# Mutating a nanobody against a DUF4259 domain-containing protein

The target is a DUF4259 domain-containing protein from Gammaproteobacteria: MGAWGIKTFENDDASDWVCELEDASGTSVIENAFEFEDDYIESPEGSEALAAAEVLLALKGKARDNLPEEVTNWVKSNKELDVTKLIPKAIDSVKKILSEDSELNELWEESDDFDSWFKDVAELVMALENS

The starting nanobody, numbered sequentially along its chain: EVQLQESGGGLVQAGGSLRLSCAASGRTRGLGARGWFRQAPGKEREFVAEIELIYDTTYYADSVKGRFTISRDNAKNTVYLQMNSLKPEDTAVYYCAAGILIGSPYDYWGQGTQVTVSS

Computed backbone of the complex, before any changes:
């Protein structure tokens, strides 16, 4: 239990992280989402990193569709933050989530939805690279 | 285990054409990039062409633009390198490679296929 779709915010771990974001100012909650305990990324850490990457895009004025209202509101209140220096770390983190070193990759690979998930996350990487 | 197998190499006269194939097998669903590289005797391996499999976006080395075309057949899990207007300078072992996305390291490599272009 924990995911109801393939999109970044369609799971409990991302929803819980959004609650953490709502209580934060500055970039530390976003930065911490890209700090993994091991070389292998467990699915809660992966889900948080994907959510943080979406927030970075939104702060750059390039939000993807269907952000939670709470994220949209937080971004509006924090538009002054310059997150350009975090983009390379986000790209590296999301690419690693797409690799064999990622529990999200392993879990989705066993489903009929893997191709859709992979495409959605790869598009996030491309959006970050063009931001 | 991911495996890449090149085929289609051989001897061809200058001005001729060859089509290389790279068949992929194993756990390849998470590998969104394919590339062709080549290595001539005594030289460093060099980039030739690559394709990103989500949108079929292609990139080429300047030395082969207009002469070589990378393409793929998703149903066969195979990528191709169509090589036209071949020159003796194209003589090399050609390697297929696969990775997660364009810009990421290529983690998987084939054994290579020899292309020899005679003058």
């Amino acid at each position: 239990m924990g995911a109801w779709g393939i999109k970044t915010f369609e799971n409990d771990d991302a929803s819980d992280w959004v609650c953490e974001l709502e209580d934060a100012s500055g970039t530390s909650v976003i930065e911490n989402a890209f700090e993994f305990e091991d070389d292998y990324i467990e699915s809660p850490e992966g889900s948080e990193a994907l959510a943080a990457a979406e927030v970075l895009l939104a702060l750059k004025g390039k939000a993807r569709d269907n952000l939670p209202e709470e994220v949209t509101n937080w971004v509006k209140s924090n538009k002054e933050l310059d997150v350009t220096k975090l983009i390379p770390k986000a790209i590296d983190s999301v690419k690693k989530i797409l690799s064999e070193d990622s529990e999200l990759n392993e879990l989705w690979e066993e489903s009929d939805d893997f191709d859709s998930w992979f495409k959605d996350v790869a598009e996030l990487v491309m959006a970050l690279e063009n931001s | 285990e991911v495996q890449l197998q090149e085929s289609g190499g051989g001897l061809v006269q200058a001005g001729g054409s060859l089509r290389l194939s790279c068949a992929a097998s194993g756990r390849t669903r998470g590998l969104g990039a394919r590339g062709w590289f080549r290595q001539a005797p005594g030289k460093e391996r060099e980039f030739v062409a690559e394709i990103e499999l989500i949108y079929d976006t292609t990139y080429y080395a300047d030395s082969v633009k207009g002469r070589f075309t990378i393409s793929r057949d998703n149903a066969k899990n195979t990528v191709y390198l169509q090589m036209n207007s071949l020159k003796p300078e194209d003589t090399a072992v050609y390697y297929c490679a696969a990775g997660i996305l364009i810009g990421s390291p290529y983690d998987y490599w084939g054994q290579g296929t020899q292309v020899t272009v005679s003058s």

Every structure and change in binding described here comes from computation, not measurement.

## 1. Y55F and G103R

Carrying Y55F and G103R, the nanobody is predicted to bind more weakly than the starting design, which remains the current lead. In the binder's CDR2 loop, Phe55 lacks the hydroxyl of Tyr55 and loses the hydrogen bond to target Glu123, though it still lies against Glu123 and Met126 and adds Ala122. In CDR3, Arg103 gains a salt bridge to target Glu129. An attractive new contact evidently does not guarantee a better design.

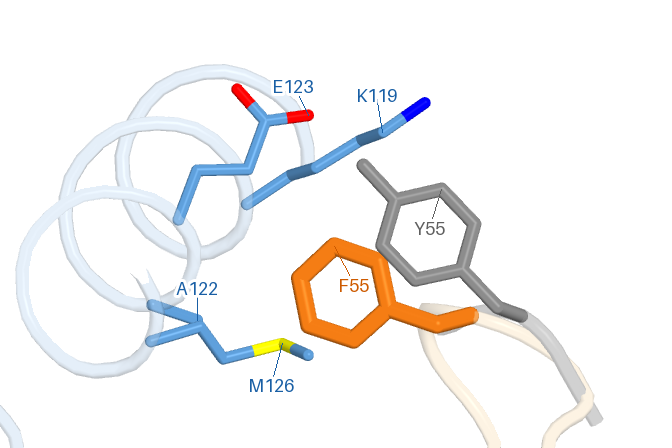
Y55F, with the old side chain in gray, the new in orange, and target Lys119, Ala122, Glu123 and Met126 in blue. These views use one predicted model apiece and draw its polar contacts as dashes; the description keeps to bonds found in a majority of the models.

## 2. I102F and G103H

I102F with G103H, compared with the current lead, is predicted to reduce affinity sharply. Binder Ile102 and Gly103 only graze target Lys95, and the candidate cannot be placed reliably on the target. Larger rings may crowd CDR3, or the loop may need glycine's flexibility.

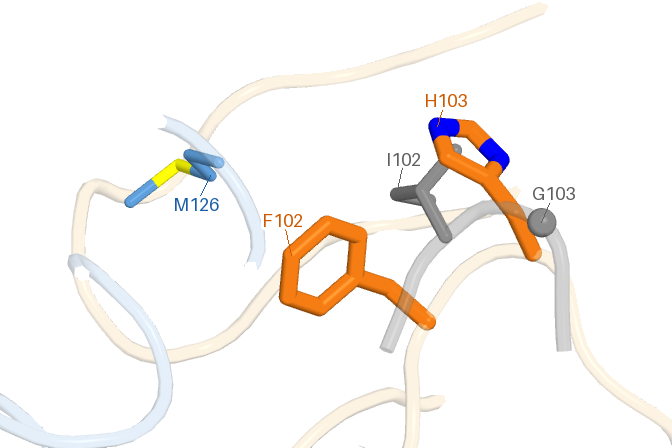
I102F and G103H, shown with target Met126.

## 3. R27G and S104E

Set against the current lead, the R27G/S104E candidate has far inferior predicted binding. In CDR1, Arg27 hydrogen-bonds to target Asn105 and forms a salt bridge with Glu109, using a side chain that glycine lacks. Binder Ser104 only brushes target Lys95. No dependable binding mode emerges, plausibly because both mutations make the binder more negative beside an acidic surface.

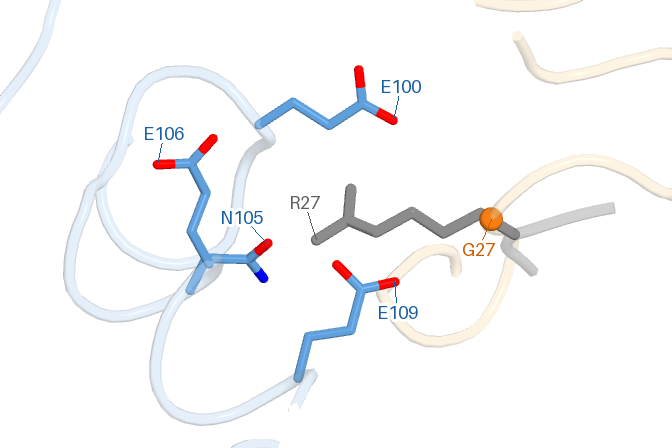
R27G, shown with target Glu100, Asn105, Glu106 and Glu109.

## 4. E52D and Y55F

With E52D and Y55F, the nanobody is expected to bind more strongly, and it becomes the current lead. Binder Glu52 rests against target Met126, whereas the shorter Asp52 makes no lasting contact. Binder Phe55 gives up the hydrogen bond to target Glu123 but spreads across Lys119, Ala122, Glu123 and Met126.

Withdrawing a charge from a greasy methionine may help. Y55F also appears in candidate 1, so the partner mutation matters, and the effect of Y55F alone is unknown.

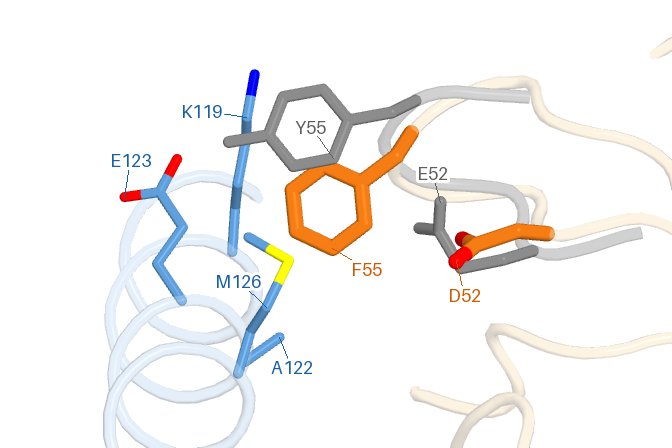
Y55F and E52D, shown with target Lys119, Ala122, Glu123 and Met126.

## 5. R29T and G103Y

R29T with G103Y is predicted to lower affinity greatly relative to the current lead. Binder Arg29 pairs with target Asp115, lies against Phe114 and hydrogen-bonds to the Glu109 backbone. Threonine is uncharged and probably too short to do the same. The candidate's placement is uncertain, however, and replacing binder Gly103 may also contribute.

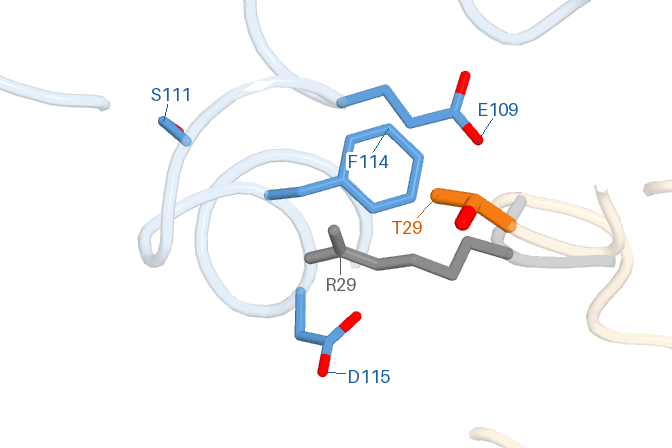
R29T overlaid on the earlier pose, with target Glu109, Ser111, Phe114 and Asp115.

## 6. R27F and L101G

The R27F/L101G candidate's computed binding is far inferior to the current lead's. Phenylalanine cannot reproduce the salt bridge from binder Arg27 to target Glu109, and glycine removes the Leu101 side chain that covers target Leu98 and Val125. With no trustworthy pose, the likeliest reading is that charge pairing and hydrophobic packing both suffer.

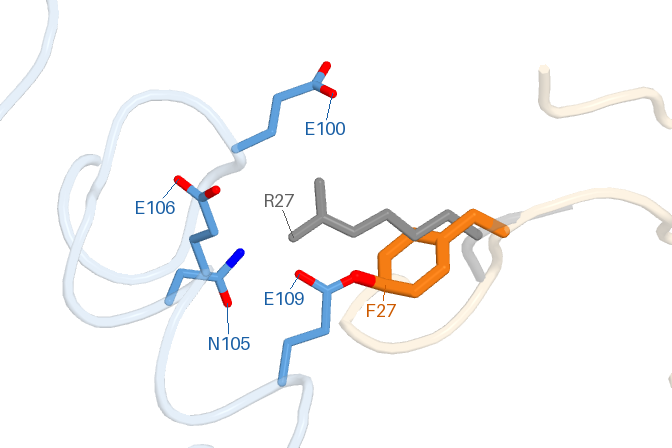
R27F, shown with target Glu100, Asn105, Glu106 and Glu109.

## 7. G30T and F55H

Carrying G30T and F55H, the nanobody is modelled as a much weaker binder than the current lead. Binder Thr30, like the glycine before it, only skims the target. The more polar His55 keeps target Met126 but lets go of Lys119, Ala122 and Glu123, while binder Ile100 loses target Phe118. The cost could lie in this thinner packing or in a branched residue straining CDR1.

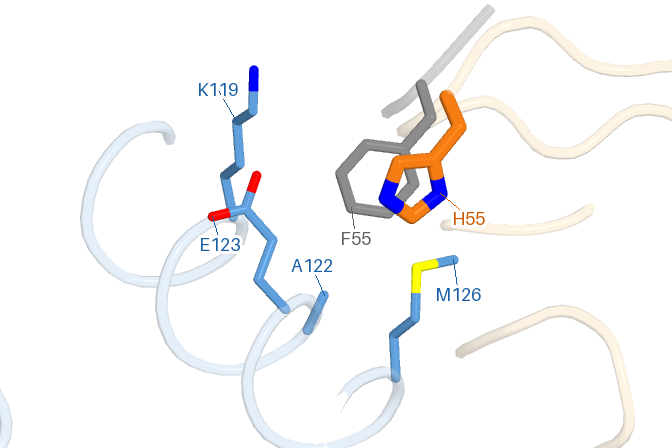
F55H, shown with target Lys119, Ala122, Glu123 and Met126.

## 8. I100M and L101F

I100M with L101F, compared with the current lead, is predicted to cut affinity steeply. Binder Ile100 sits against target Leu98, Ser99 and Phe118, and binder Leu101 against target Leu98 and Val125. Both replacements are hydrophobic, yet the candidate finds no convincing fit, suggesting that this patch is selective about shape.

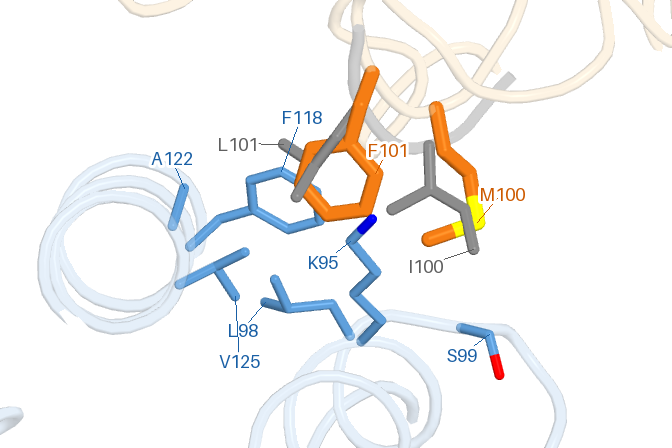
I100M and L101F, shown with target Leu98, Phe118, Ala122 and Val125.

## 9. R27Y and I100D

Measured in computation against the current lead, the R27Y/I100D candidate has far poorer predicted binding. Tyr27 lacks the charge that complements target Glu109, and Asp100 would bring a carboxylate up to target Leu98 and Phe118. Burying an unpaired charge is usually costly, although the complex is too uncertain to confirm that explanation.

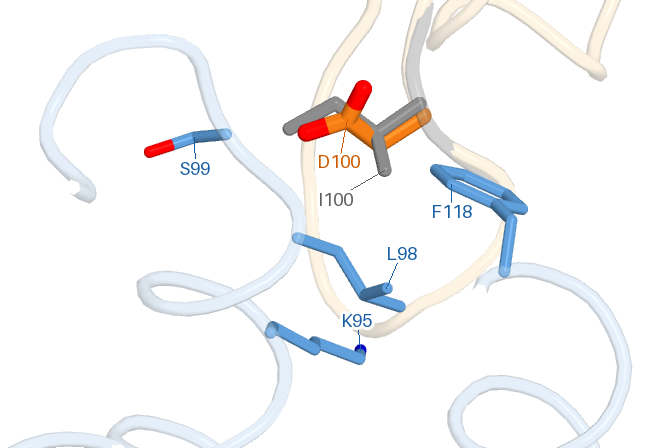
I100D overlaid on the earlier pose, with target Lys95, Leu98, Ser99 and Phe118.

## 10. R27Y and L101T

With R27Y and L101T, the nanobody is expected to bind far more weakly than the current lead. Binder Arg27 again loses its charge, and the small, polar Thr101 would probably cover target Leu98 and Val125 less well than leucine does. No reliable pose is available to show what changes.

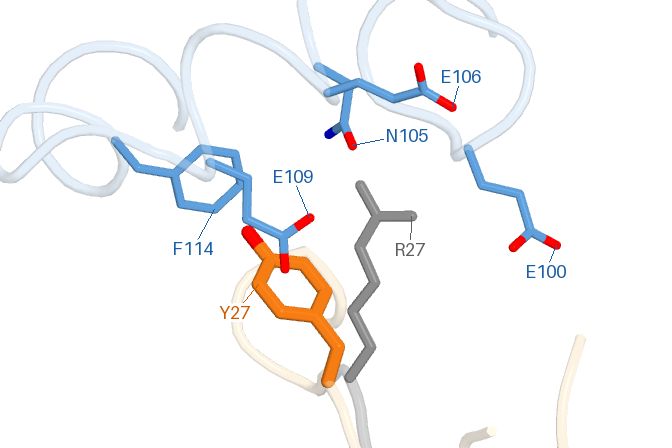
R27Y overlaid on the earlier pose, with target Glu100, Asn105, Glu106, Glu109 and Phe114.

## 11. R29S and I54W

R29S with I54W is predicted to leave affinity far below the current lead's. Serine cannot replace the salt bridge from binder Arg29 to target Asp115, and tryptophan may be too bulky where binder Ile54 meets target Phe118 and Lys119. Both explanations are inferences, since the candidate has no well-defined placement.

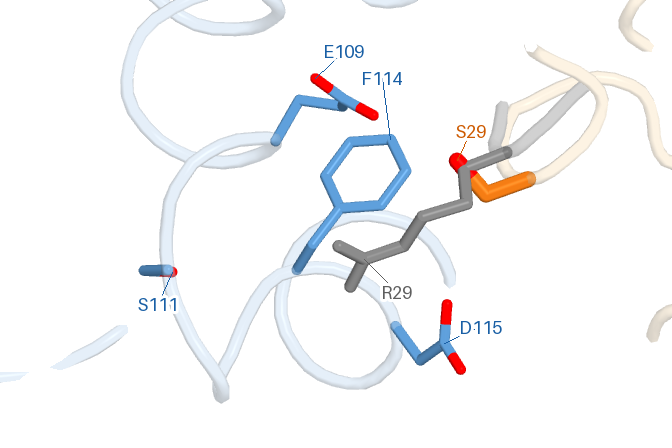
R29S, shown with target Glu109, Ser111, Phe114 and Asp115.

## 12. F55V and I100L

Set against the current lead, the F55V/I100L candidate shows superior predicted binding and takes its place, retaining E52D. The binder shifts, and Val55 has no stable contact where phenylalanine lay along a target helix. Binder Leu100 keeps target Leu98 and Phe118, leaves Ser99, and reaches Ala122 and Val125. Binder Leu101 picks up target Ala122 and Glu123, and the binder's Glu1 gains a backbone hydrogen bond with target Glu100.

Leucine branches farther from the backbone than isoleucine, which may suit this hydrophobic patch, though the smaller Val55 could also enable the shift. Either way, a ring at binder position 55 is dispensable here.

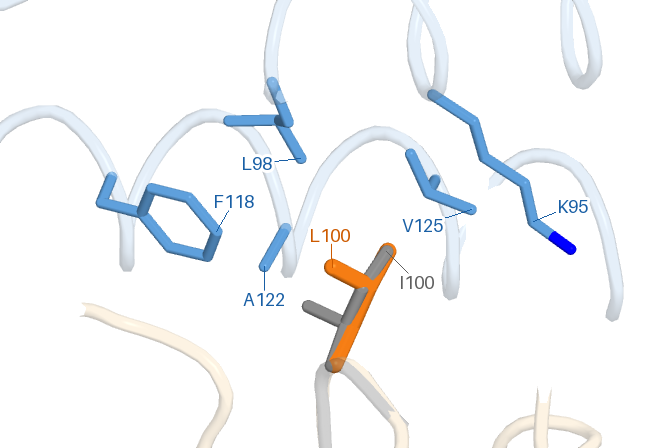
I100L, with the old binder overlaid on the new pose beside target Leu98, Phe118, Ala122 and Val125.

## 13. G30S and I102A

Carrying G30S and I102A, the nanobody is predicted to be a much weaker binder than the current lead. Ser30 gains a hydrogen bond to target Asn105, while Ala102 loses a glancing contact with target Met126. The binder moves, and Leu100 slips off target Ala122 and Val125. That lost packing may outweigh the new bond.

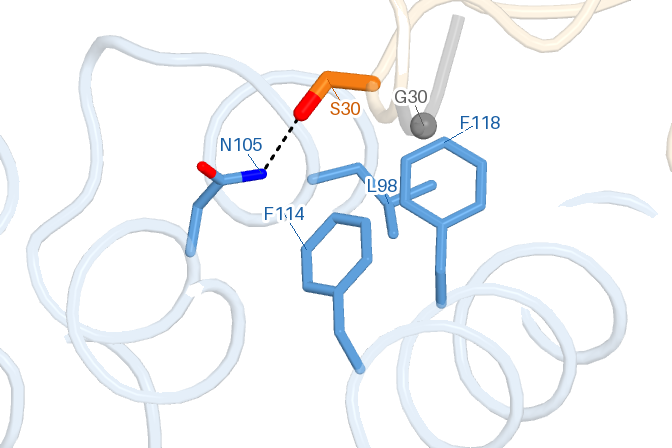
G30S, with the old binder overlaid on the new pose beside target Leu98, Asn105, Phe114 and Phe118.

## 14. R27K and R29Y

R27K with R29Y, compared with the current lead, is predicted to reduce affinity greatly. Lys27 keeps a positive charge but may not span target Asn105 and Glu109 as arginine's broad tip does, and Tyr29 cannot form a salt bridge with target Asp115. The pose is unresolved, and the paired change leaves open whether lysine alone would serve.

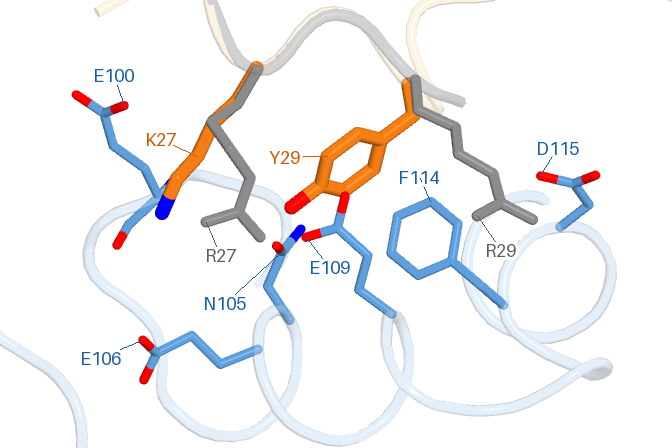
R27K and R29Y overlaid on the earlier pose, with target Asn105, Glu109, Phe114 and Asp115.

## 15. L31G and D107F

The L31G/D107F candidate's modelled binding is far inferior to the current lead's. Gly31 keeps only a trace of leucine's contact with target Phe118, and Phe107 forfeits aspartate's salt bridge to target Lys95. As the binder repositions, Arg27 trades target Asn105 and Glu109 for Glu106. Either original residue may help hold the binder in register.

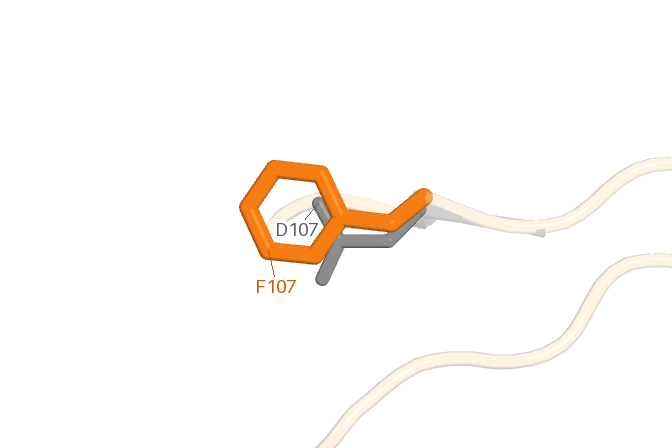
D107F, with the old binder overlaid on the new pose and no target residue near enough to draw.

## 16. G30S and L100I

With G30S and L100I, the nanobody is expected to bind much more weakly than the current lead. Ser30 again hydrogen-bonds to target Asn105 and the pose shifts, leaving binder Ile100 on target Leu98 and Ser99, away from Phe118, Ala122 and Val125. This fits a preference for leucine, but candidate 13 shares G30S and loses similar packing with leucine intact, so the reversion cannot take all the blame.

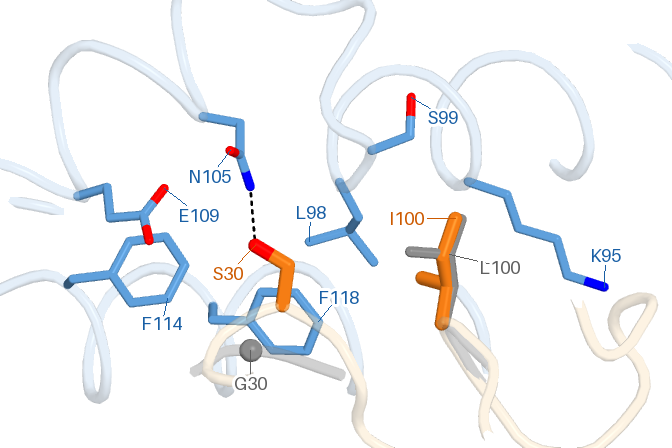
L100I and G30S, with the old binder overlaid on the new pose beside target Leu98, Ser99, Asn105 and Phe118.

## What the predictions favor

Candidate 12 is the best overall, carrying E52D, Y55V and I100L relative to the start. Its predicted binding is far better than the starting design's, with moderate confidence in the modelled interface.

Its sequence: EVQLQESGGGLVQAGGSLRLSCAASGRTRGLGARGWFRQAPGKEREFVAEIDLIVDTTYYADSVKGRFTISRDNAKNTVYLQMNSLKPEDTAVYYCAAGLLIGSPYDYWGQGTQVTVSS

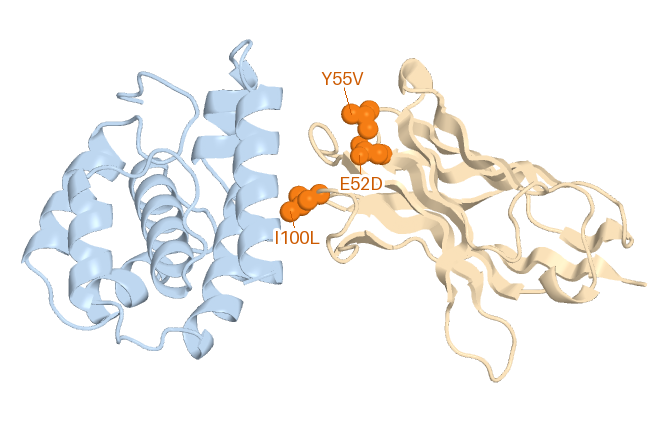
The final complex, with the target in pale blue, the binder in pale orange, and the E52D, Y55V and I100L side chains as orange spheres.

The predictions favor a closely fitted aliphatic center. Binder Leu100 covers target Leu98, Phe118, Ala122 and Val125, and binder Leu101 lies against target Ala122, Glu123 and Met126. Alongside them, binder Leu31 meets target Phe118, and binder Ile54 meets target Lys119.

Around that center, they favor complementary charges: binder Arg27 for target Glu109 and nearby Asn105, binder Arg29 for target Asp115 and nearby Phe114, and binder Asp107 for target Lys95. Binder positions 52 and 55 can be short and need no steady contact.

Because the mutations come in pairs, individual preferences remain inferences. Still, the predictions argue against replacing either CDR1 arginine, substituting binder Gly30 or Gly103, or putting polar, tiny or aromatic residues in place of the central leucines. An extra hydrogen bond appears to be a poor trade when the hydrophobic center slips out of place.